The target was a DUF1748-domain-containing protein from Kickxellaceae, possibly a single domain of it.

Target sequence: MALGRLIHIGVDLVLVSTALAGIRQATGLKFRPESLTDSKNIQSYIDSYLAIGEKTVGLATYQMTNNPTYFSRKFY

Starting minibinder sequence: NEEEEMEELGREIAELAREARASDSVEEKRRYMLRILALLLELAAKAVRAGPGDERAAELVQEATKNLLLVPISYVSSAEKEEAEEQ

In silico complex, binder last:
Amino acid sequence: MALGRLIHIGVDLVLVSTALAGIRQATGLKFRPESLTDSKNIQSYIDSYLAIGEKTVGLATYQMTNNPTYFSRKFY
Amino acid sequence: NEEEEMEELGREIAELAREARASDSVEEKRRYMLRILALLLELAAKAVRAGPGDERAAELVQEATKNLLLVPISYVSSAEKEEAEEQ
């Protein structure tokens, strides 16, 4: 039971990071970690955490581009 | 109206974040985080429609993101704050 909880927490954290990357790409609004804390250590952790989401979106985009049977571009 | 809806979303996110930080239950914190995330996505969609020049919409997105991140960060930040205050 505890292992499943840790997996769920991990999945949720990655989902949050990925969603934030999507929001940055859609809005152009990058979160500024210094607005949350004065601690340089925590700012660095936030930057590293957000980088996970940016990498996840990049990987997903790459995979989706390589699977045109299931994904198509929308013209906005 | 869209601006009123964005303000309401921001307030709801802040309240949920406070409740999530106060909770001792991992399962409750998970549910709060996911709900906050859903509301943040709705807020961001509205901000996209408002356009890049709408500074209030940008401010609301920034504050909501801050509130979401406070849930997981508060445990680390609280420990560092206590250490700094004791010095």

All structures and outcomes described here were computed, and none was checked by experiment.

The binder replacement L70I, in helix 3, left predicted affinity essentially unchanged. Isoleucine lay against target L36 just as leucine had, and binder L68 picked up a contact with target L20. The two side chains are equal in size and similarly nonpolar, so L36 seemed indifferent to where the branch fell. The starting design remained the running best.

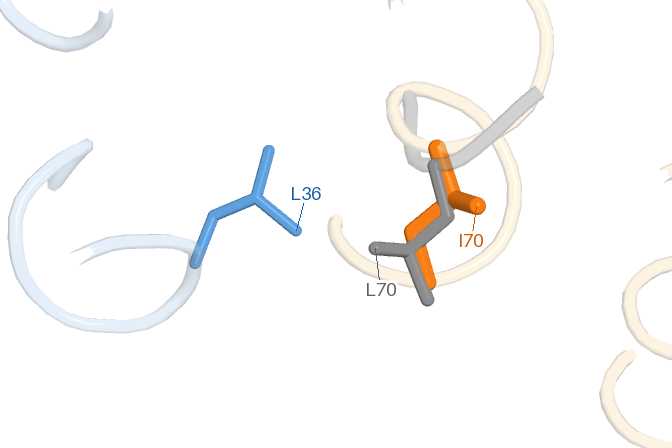
L70I beside target L36, with the old side chain in gray, the new one in orange and the target's residue in blue. In every panel, a dashed line is a polar contact in that particular model; the text goes by what most predictions agree on, which may be fewer bonds.

The mutant T65M, also in helix 3, came out ahead in the prediction. Both threonine and methionine touched target L20 and F31, but methionine offered a longer, flexible side chain without a hydroxyl group, which probably suited these nonpolar partners better. Elsewhere, binder L37 reached target L15, binder Q62 met target R32, and binder V76 met target L13. T65M was carried forward in the new running best.

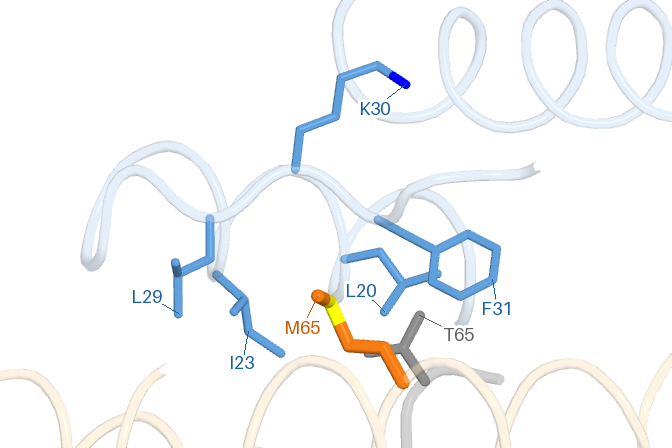
T65M among target L20, I23, L29, K30 and F31.

With L40R, in helix 2, the design scored far below the running best. Leucine had rested against target I23, whereas the arginine mutant could not be placed on the target with confidence, so its contacts were unknown. A likely cause was the cost of bringing a charged group, which needs water or polar partners, into a hydrophobic contact.

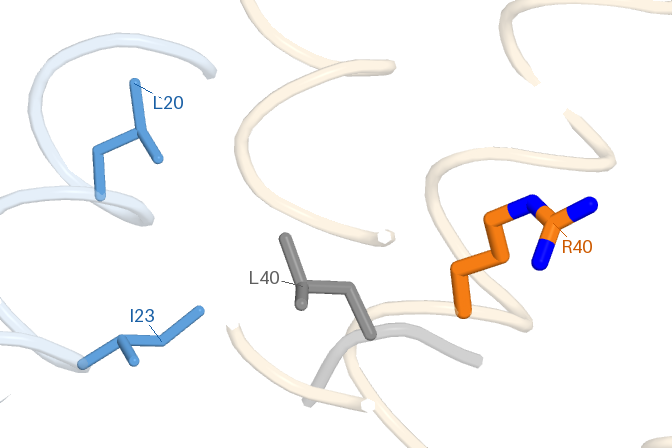
L40R near target L20 and I23.

One turn along the same helix, A44M was expected to hurt binding. Alanine had also touched target I23, and again the mutant yielded no reliable model of the complex. Since methionine preserved the nonpolar character of the position, size was the more plausible problem: the helix may have approached I23 too closely to admit a long side chain.

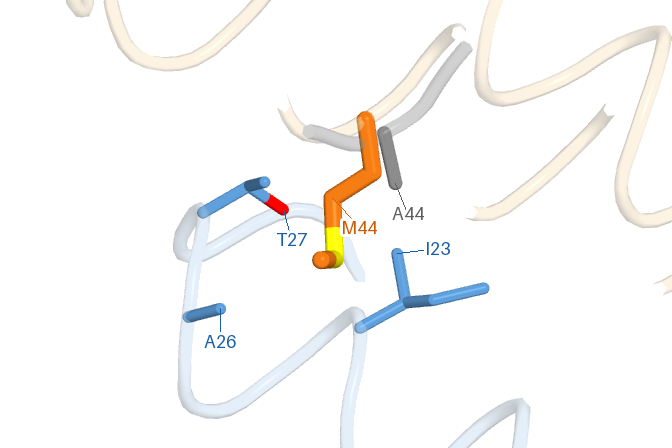
A44M with target I23, A26 and T27.

Predicted affinity decreased with Q62M, in helix 3. Glutamine had made a hydrogen bond to the backbone of target K30 while lying against R32 in the same loop. Methionine kept the R32 contact and added one with target L29, and binder P72 touched target L13, but the hydrogen bond was gone. The extra nonpolar contact apparently did not make up for leaving a backbone group without its partner.

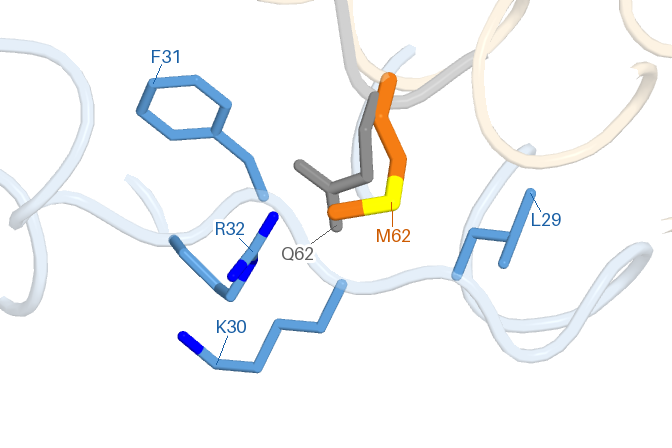
Q62M beside the target loop residues L29, K30, F31 and R32.

The charge reversal R30E, in helix 2, scored about level with the running best. Arginine had formed a salt bridge with target D12. Glutamate put a like charge near D12 but formed a hydrogen bond to target H8, and binder E27 gained a salt bridge with target R5. Binder Y75 lost its hydrogen bond and packing with D12, and binder V76 left target L13. The gains may have offset the losses, and arginine was retained.

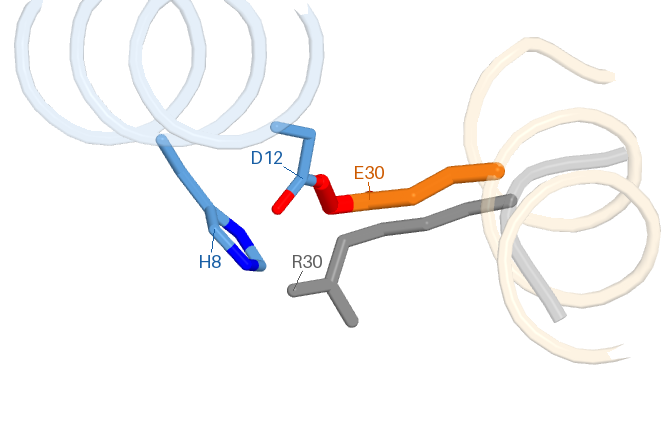
R30E with target H8 and D12.

The mutant M65F was inferior by the score. Phenylalanine kept methionine's contacts with target L20 and F31 and extended to target L50, but the rest of the interface shifted. Binder L37 moved from target L15 to V16, binder L68 moved from target V16 to L20, binder Q62 no longer lay against target R32, and binder A79 met target I9. The rigid ring may have fitted only by disturbing the way the helices sat on the target.

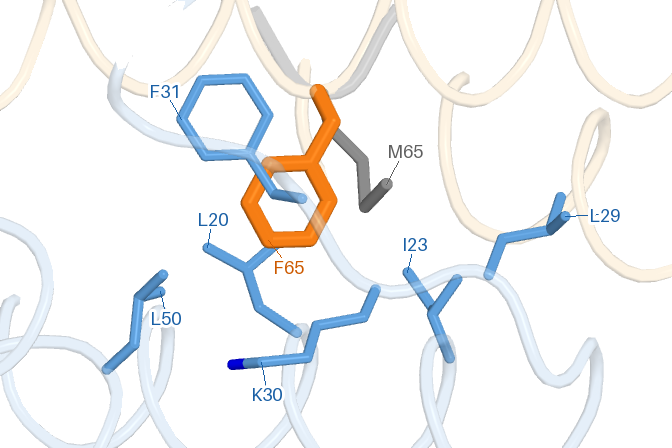
M65F surrounded by target L20, I23, L29, F31 and L50.

E80L, toward the end of helix 3, produced a large increase in predicted affinity. Glutamate had made no persistent contact with the target, and leucine only grazed target M1. Binder E83 gained a salt bridge with target R5 and binder L37 reached target V16, while binder L69 lost target L36. So light a direct contact did not explain so large an effect, although an uncharged, helix-favoring residue might have steadied this end of the binder. The running best now carried T65M and E80L.

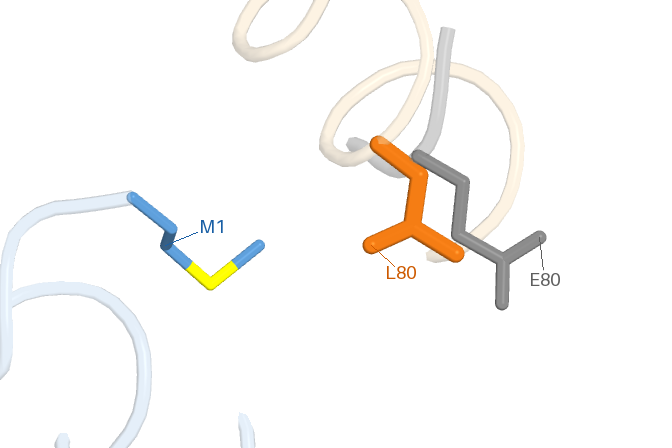
E80L near target M1.

M65I came out behind in the prediction. Isoleucine touched target L20 and F31 as methionine had, and binder K66 gained a hydrogen bond to the backbone of target S35, but binder L37 lost target L15. Isoleucine, like the original threonine, branches close to the backbone. Taken with the phenylalanine mutant, this suggested that the site preferred a long, unbranched side chain able to adapt its shape.

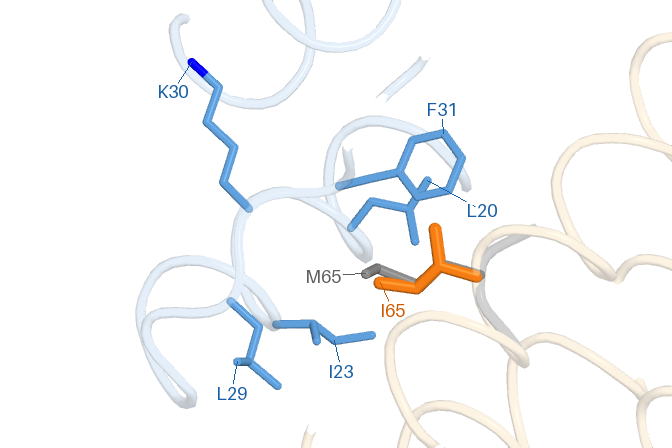
M65I among target L20, I23, L29, K30 and F31.

The replacement Q62W was expected to hurt binding severely. In the running best, glutamine formed hydrogen bonds to the backbone of target K30 and R32. Tryptophan still lay against R32 but made neither bond. As with methionine at this position, the loss of backbone hydrogen bonding was the likely cause, and the bulk of the indole ring may have added to the penalty.

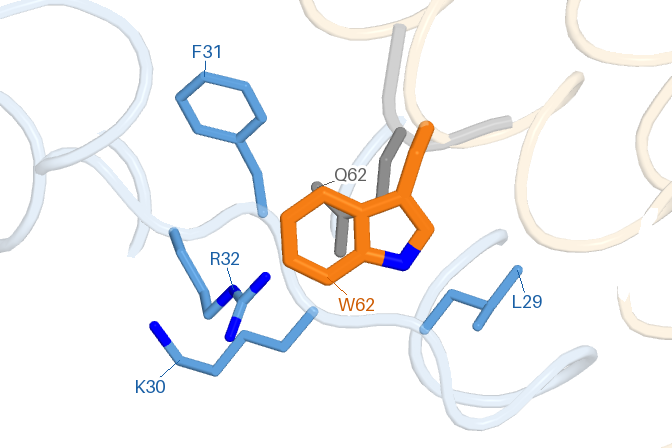
Q62W next to target L29, K30, F31 and R32.

E83Q, in helix 3, made no appreciable difference to the prediction. Glutamate had touched target M1, formed a hydrogen bond to its backbone and made a salt bridge with target R5. Glutamine kept only the packing against M1. These polar interactions were therefore probably worth little, as is common where water competes for them, and the salt bridge alone was unlikely to account for the benefit of E80L. Glutamate stayed in the running best.

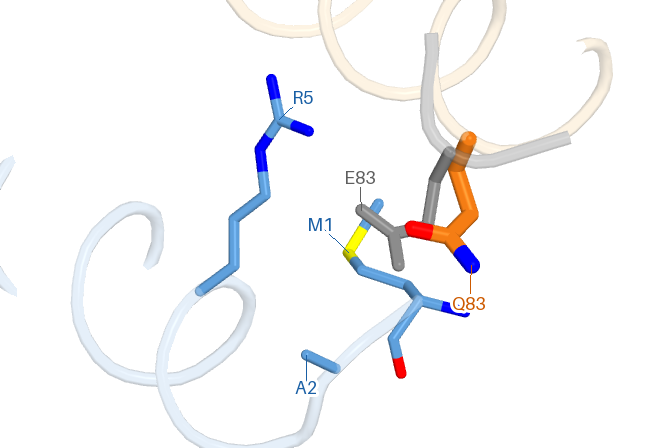
E83Q with target M1, A2 and R5.

The mutant R30D fell far behind in the prediction. Aspartate kept arginine's hydrogen bond and packing with target H8, but exchanged the salt bridge and packing with target D12 for a close like charge. Binder M33 lost target V16 and binder L37 lost target L15 and V16, although binder M65 gained target I23 and binder P72 gained target L13. Repulsion alone was an incomplete explanation, since glutamate had been tolerated. Aspartate, which is shorter and less favorable in a helix, may also have unsettled the packing of helix 2.

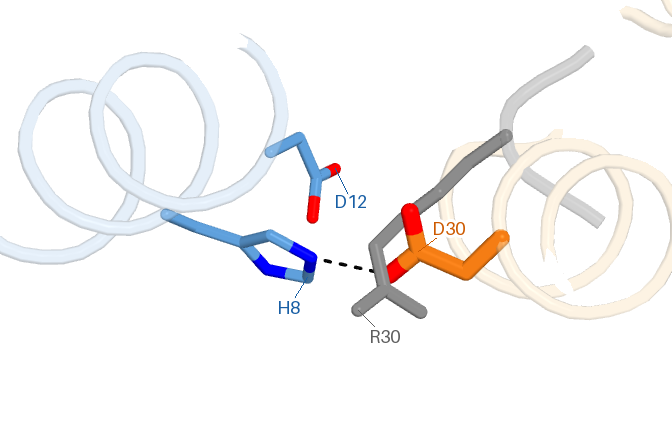
R30D beside target H8 and D12.

At the binder's C-terminus, Q87I scored below the running best. Glutamine had brushed target M1, whereas isoleucine made no lasting contact, and the salt bridge between binder E83 and target R5 disappeared. Because E83Q had lost that bridge without penalty, the contacts did not clearly explain the decline.

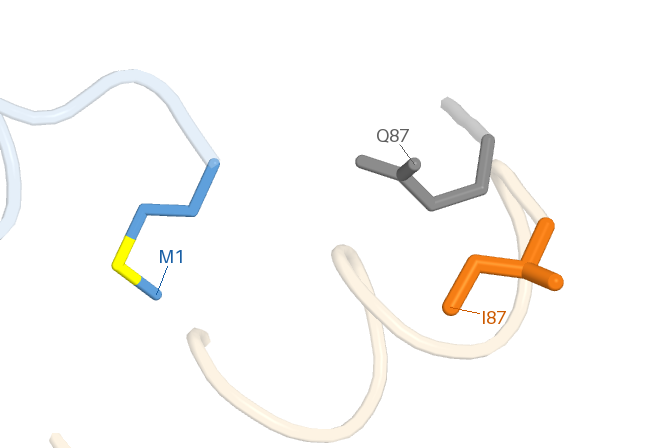
Q87I near target M1.

Predicted affinity decreased with L80K. Leucine's faint contact with target M1 was lost, and lysine found no steady partner of its own. Both a negative and a positive side chain had now scored below leucine here, which pointed to a preference for nonpolar character rather than to the mere removal of a negative charge.

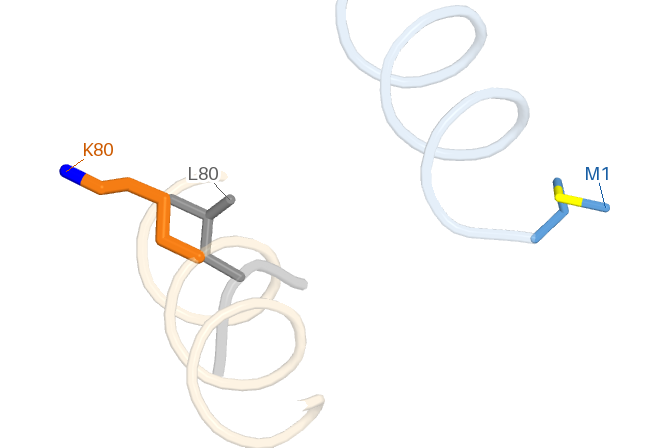
L80K near target M1.

R30Y was markedly inferior by the score. Tyrosine still touched target D12, but arginine's salt bridge and its interactions with target H8 were lost. Binder Y75 no longer lay against D12, and binder L37 lost target L15 and V16, as it had in the aspartate mutant. The ring may have displaced neighboring side chains, though the contacts did not establish a cause.

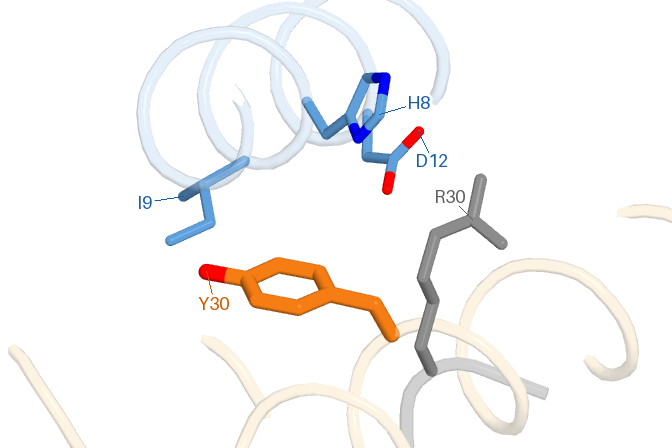
R30Y with target H8, I9 and D12.

The replacement A44V was expected to hurt binding. Valine kept alanine's contact with target I23, but binder V48, one turn further along, lost target A26. Even this modest enlargement may have held the end of helix 2 away from the target. Together with A44M, it suggested that there was little room for anything larger than alanine.

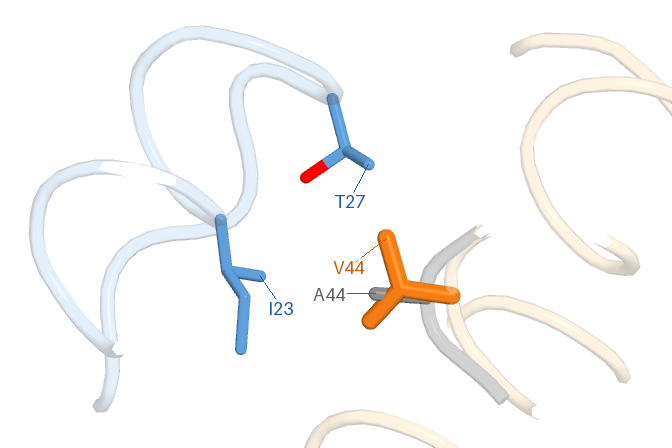
A44V beside target I23 and T27.

P72V, in helix 3, was superior by the score. Proline had only skimmed target L13 and V16, whereas valine sat firmly against V16. Binder L69 regained target L36, while binder L37 lost target V16 and binder Y75 lost target I9. Valine probably offered a better nonpolar fit, and it also supplied the backbone amide hydrogen that proline lacks, which may have made the helix more regular. P72V joined T65M and E80L in the running best.

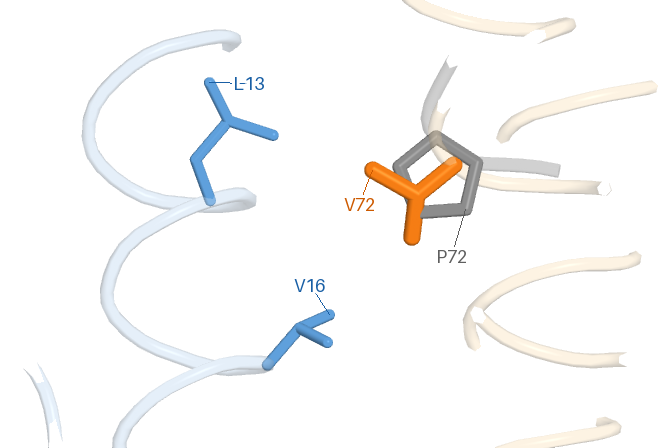
P72V with target L13 and V16.

With R30P, predicted affinity held about steady. Arginine's salt bridge with target D12 vanished, and proline made only marginal contact there. Binder M33 lost target D12 and binder L37 lost target L15, while binder L69 moved from target L36 to Y49 and binder Y75 regained target I9. The salt bridge again appeared dispensable. Neither charge nor helix preference explained why proline and glutamate were tolerated when aspartate and tyrosine were not, and the mutants had not all shared one background. Arginine was retained.

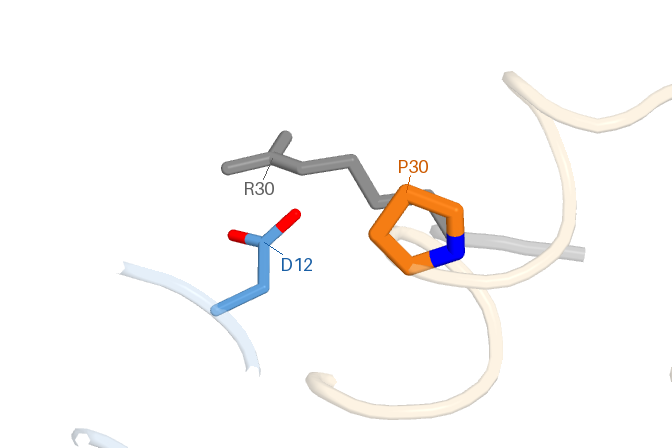
R30P beside target D12.

The best design overall carried T65M, E80L and P72V. It scored far above the starting design, and its interface was predicted with confidence.

Final sequence: NEEEEMEELGREIAELAREARASDSVEEKRRYMLRILALLLELAAKAVRAGPGDERAAELVQEAMKNLLLVVISYVSSALKEEAEEQ

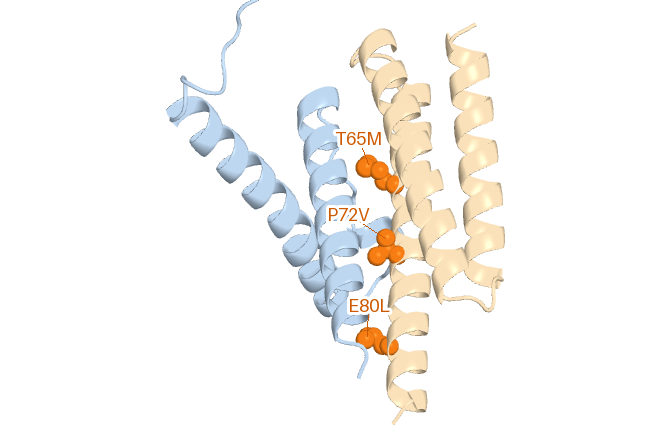
The whole final complex, with the target in pale blue, the binder in pale orange and the side chains that differ from the start as orange spheres.

The predictions favored a binder that covered the target's hydrophobic surface with closely fitting side chains from helices 2 and 3. Binder L40, L41 and A44 gathered around target I23, where leucine was preferred to arginine at position 40 and position 44 needed to stay small. Target L20 and F31, also covered by binder L69, were best served by flexible methionine at position 65 rather than threonine, isoleucine or phenylalanine. Valine was preferred to proline at position 72, against target V16, while either leucine or isoleucine served at position 70, against target L36. Leucine was favored over glutamate and lysine at position 80, despite its slight contact.

Among the polar positions, the clearest preference was for glutamine at 62, which could form hydrogen bonds to the backbone of the target loop at K30 and R32. The salt bridges from binder R30 to target D12 and from binder E83 to target R5 could each be given up at little predicted cost, although aspartate and tyrosine at position 30 were strongly disfavored and isoleucine at 87 scored below glutamine. The main things to avoid, according to the predictions, were charge or added bulk against target I23 and the exchange of a backbone hydrogen bond for nonpolar contact alone.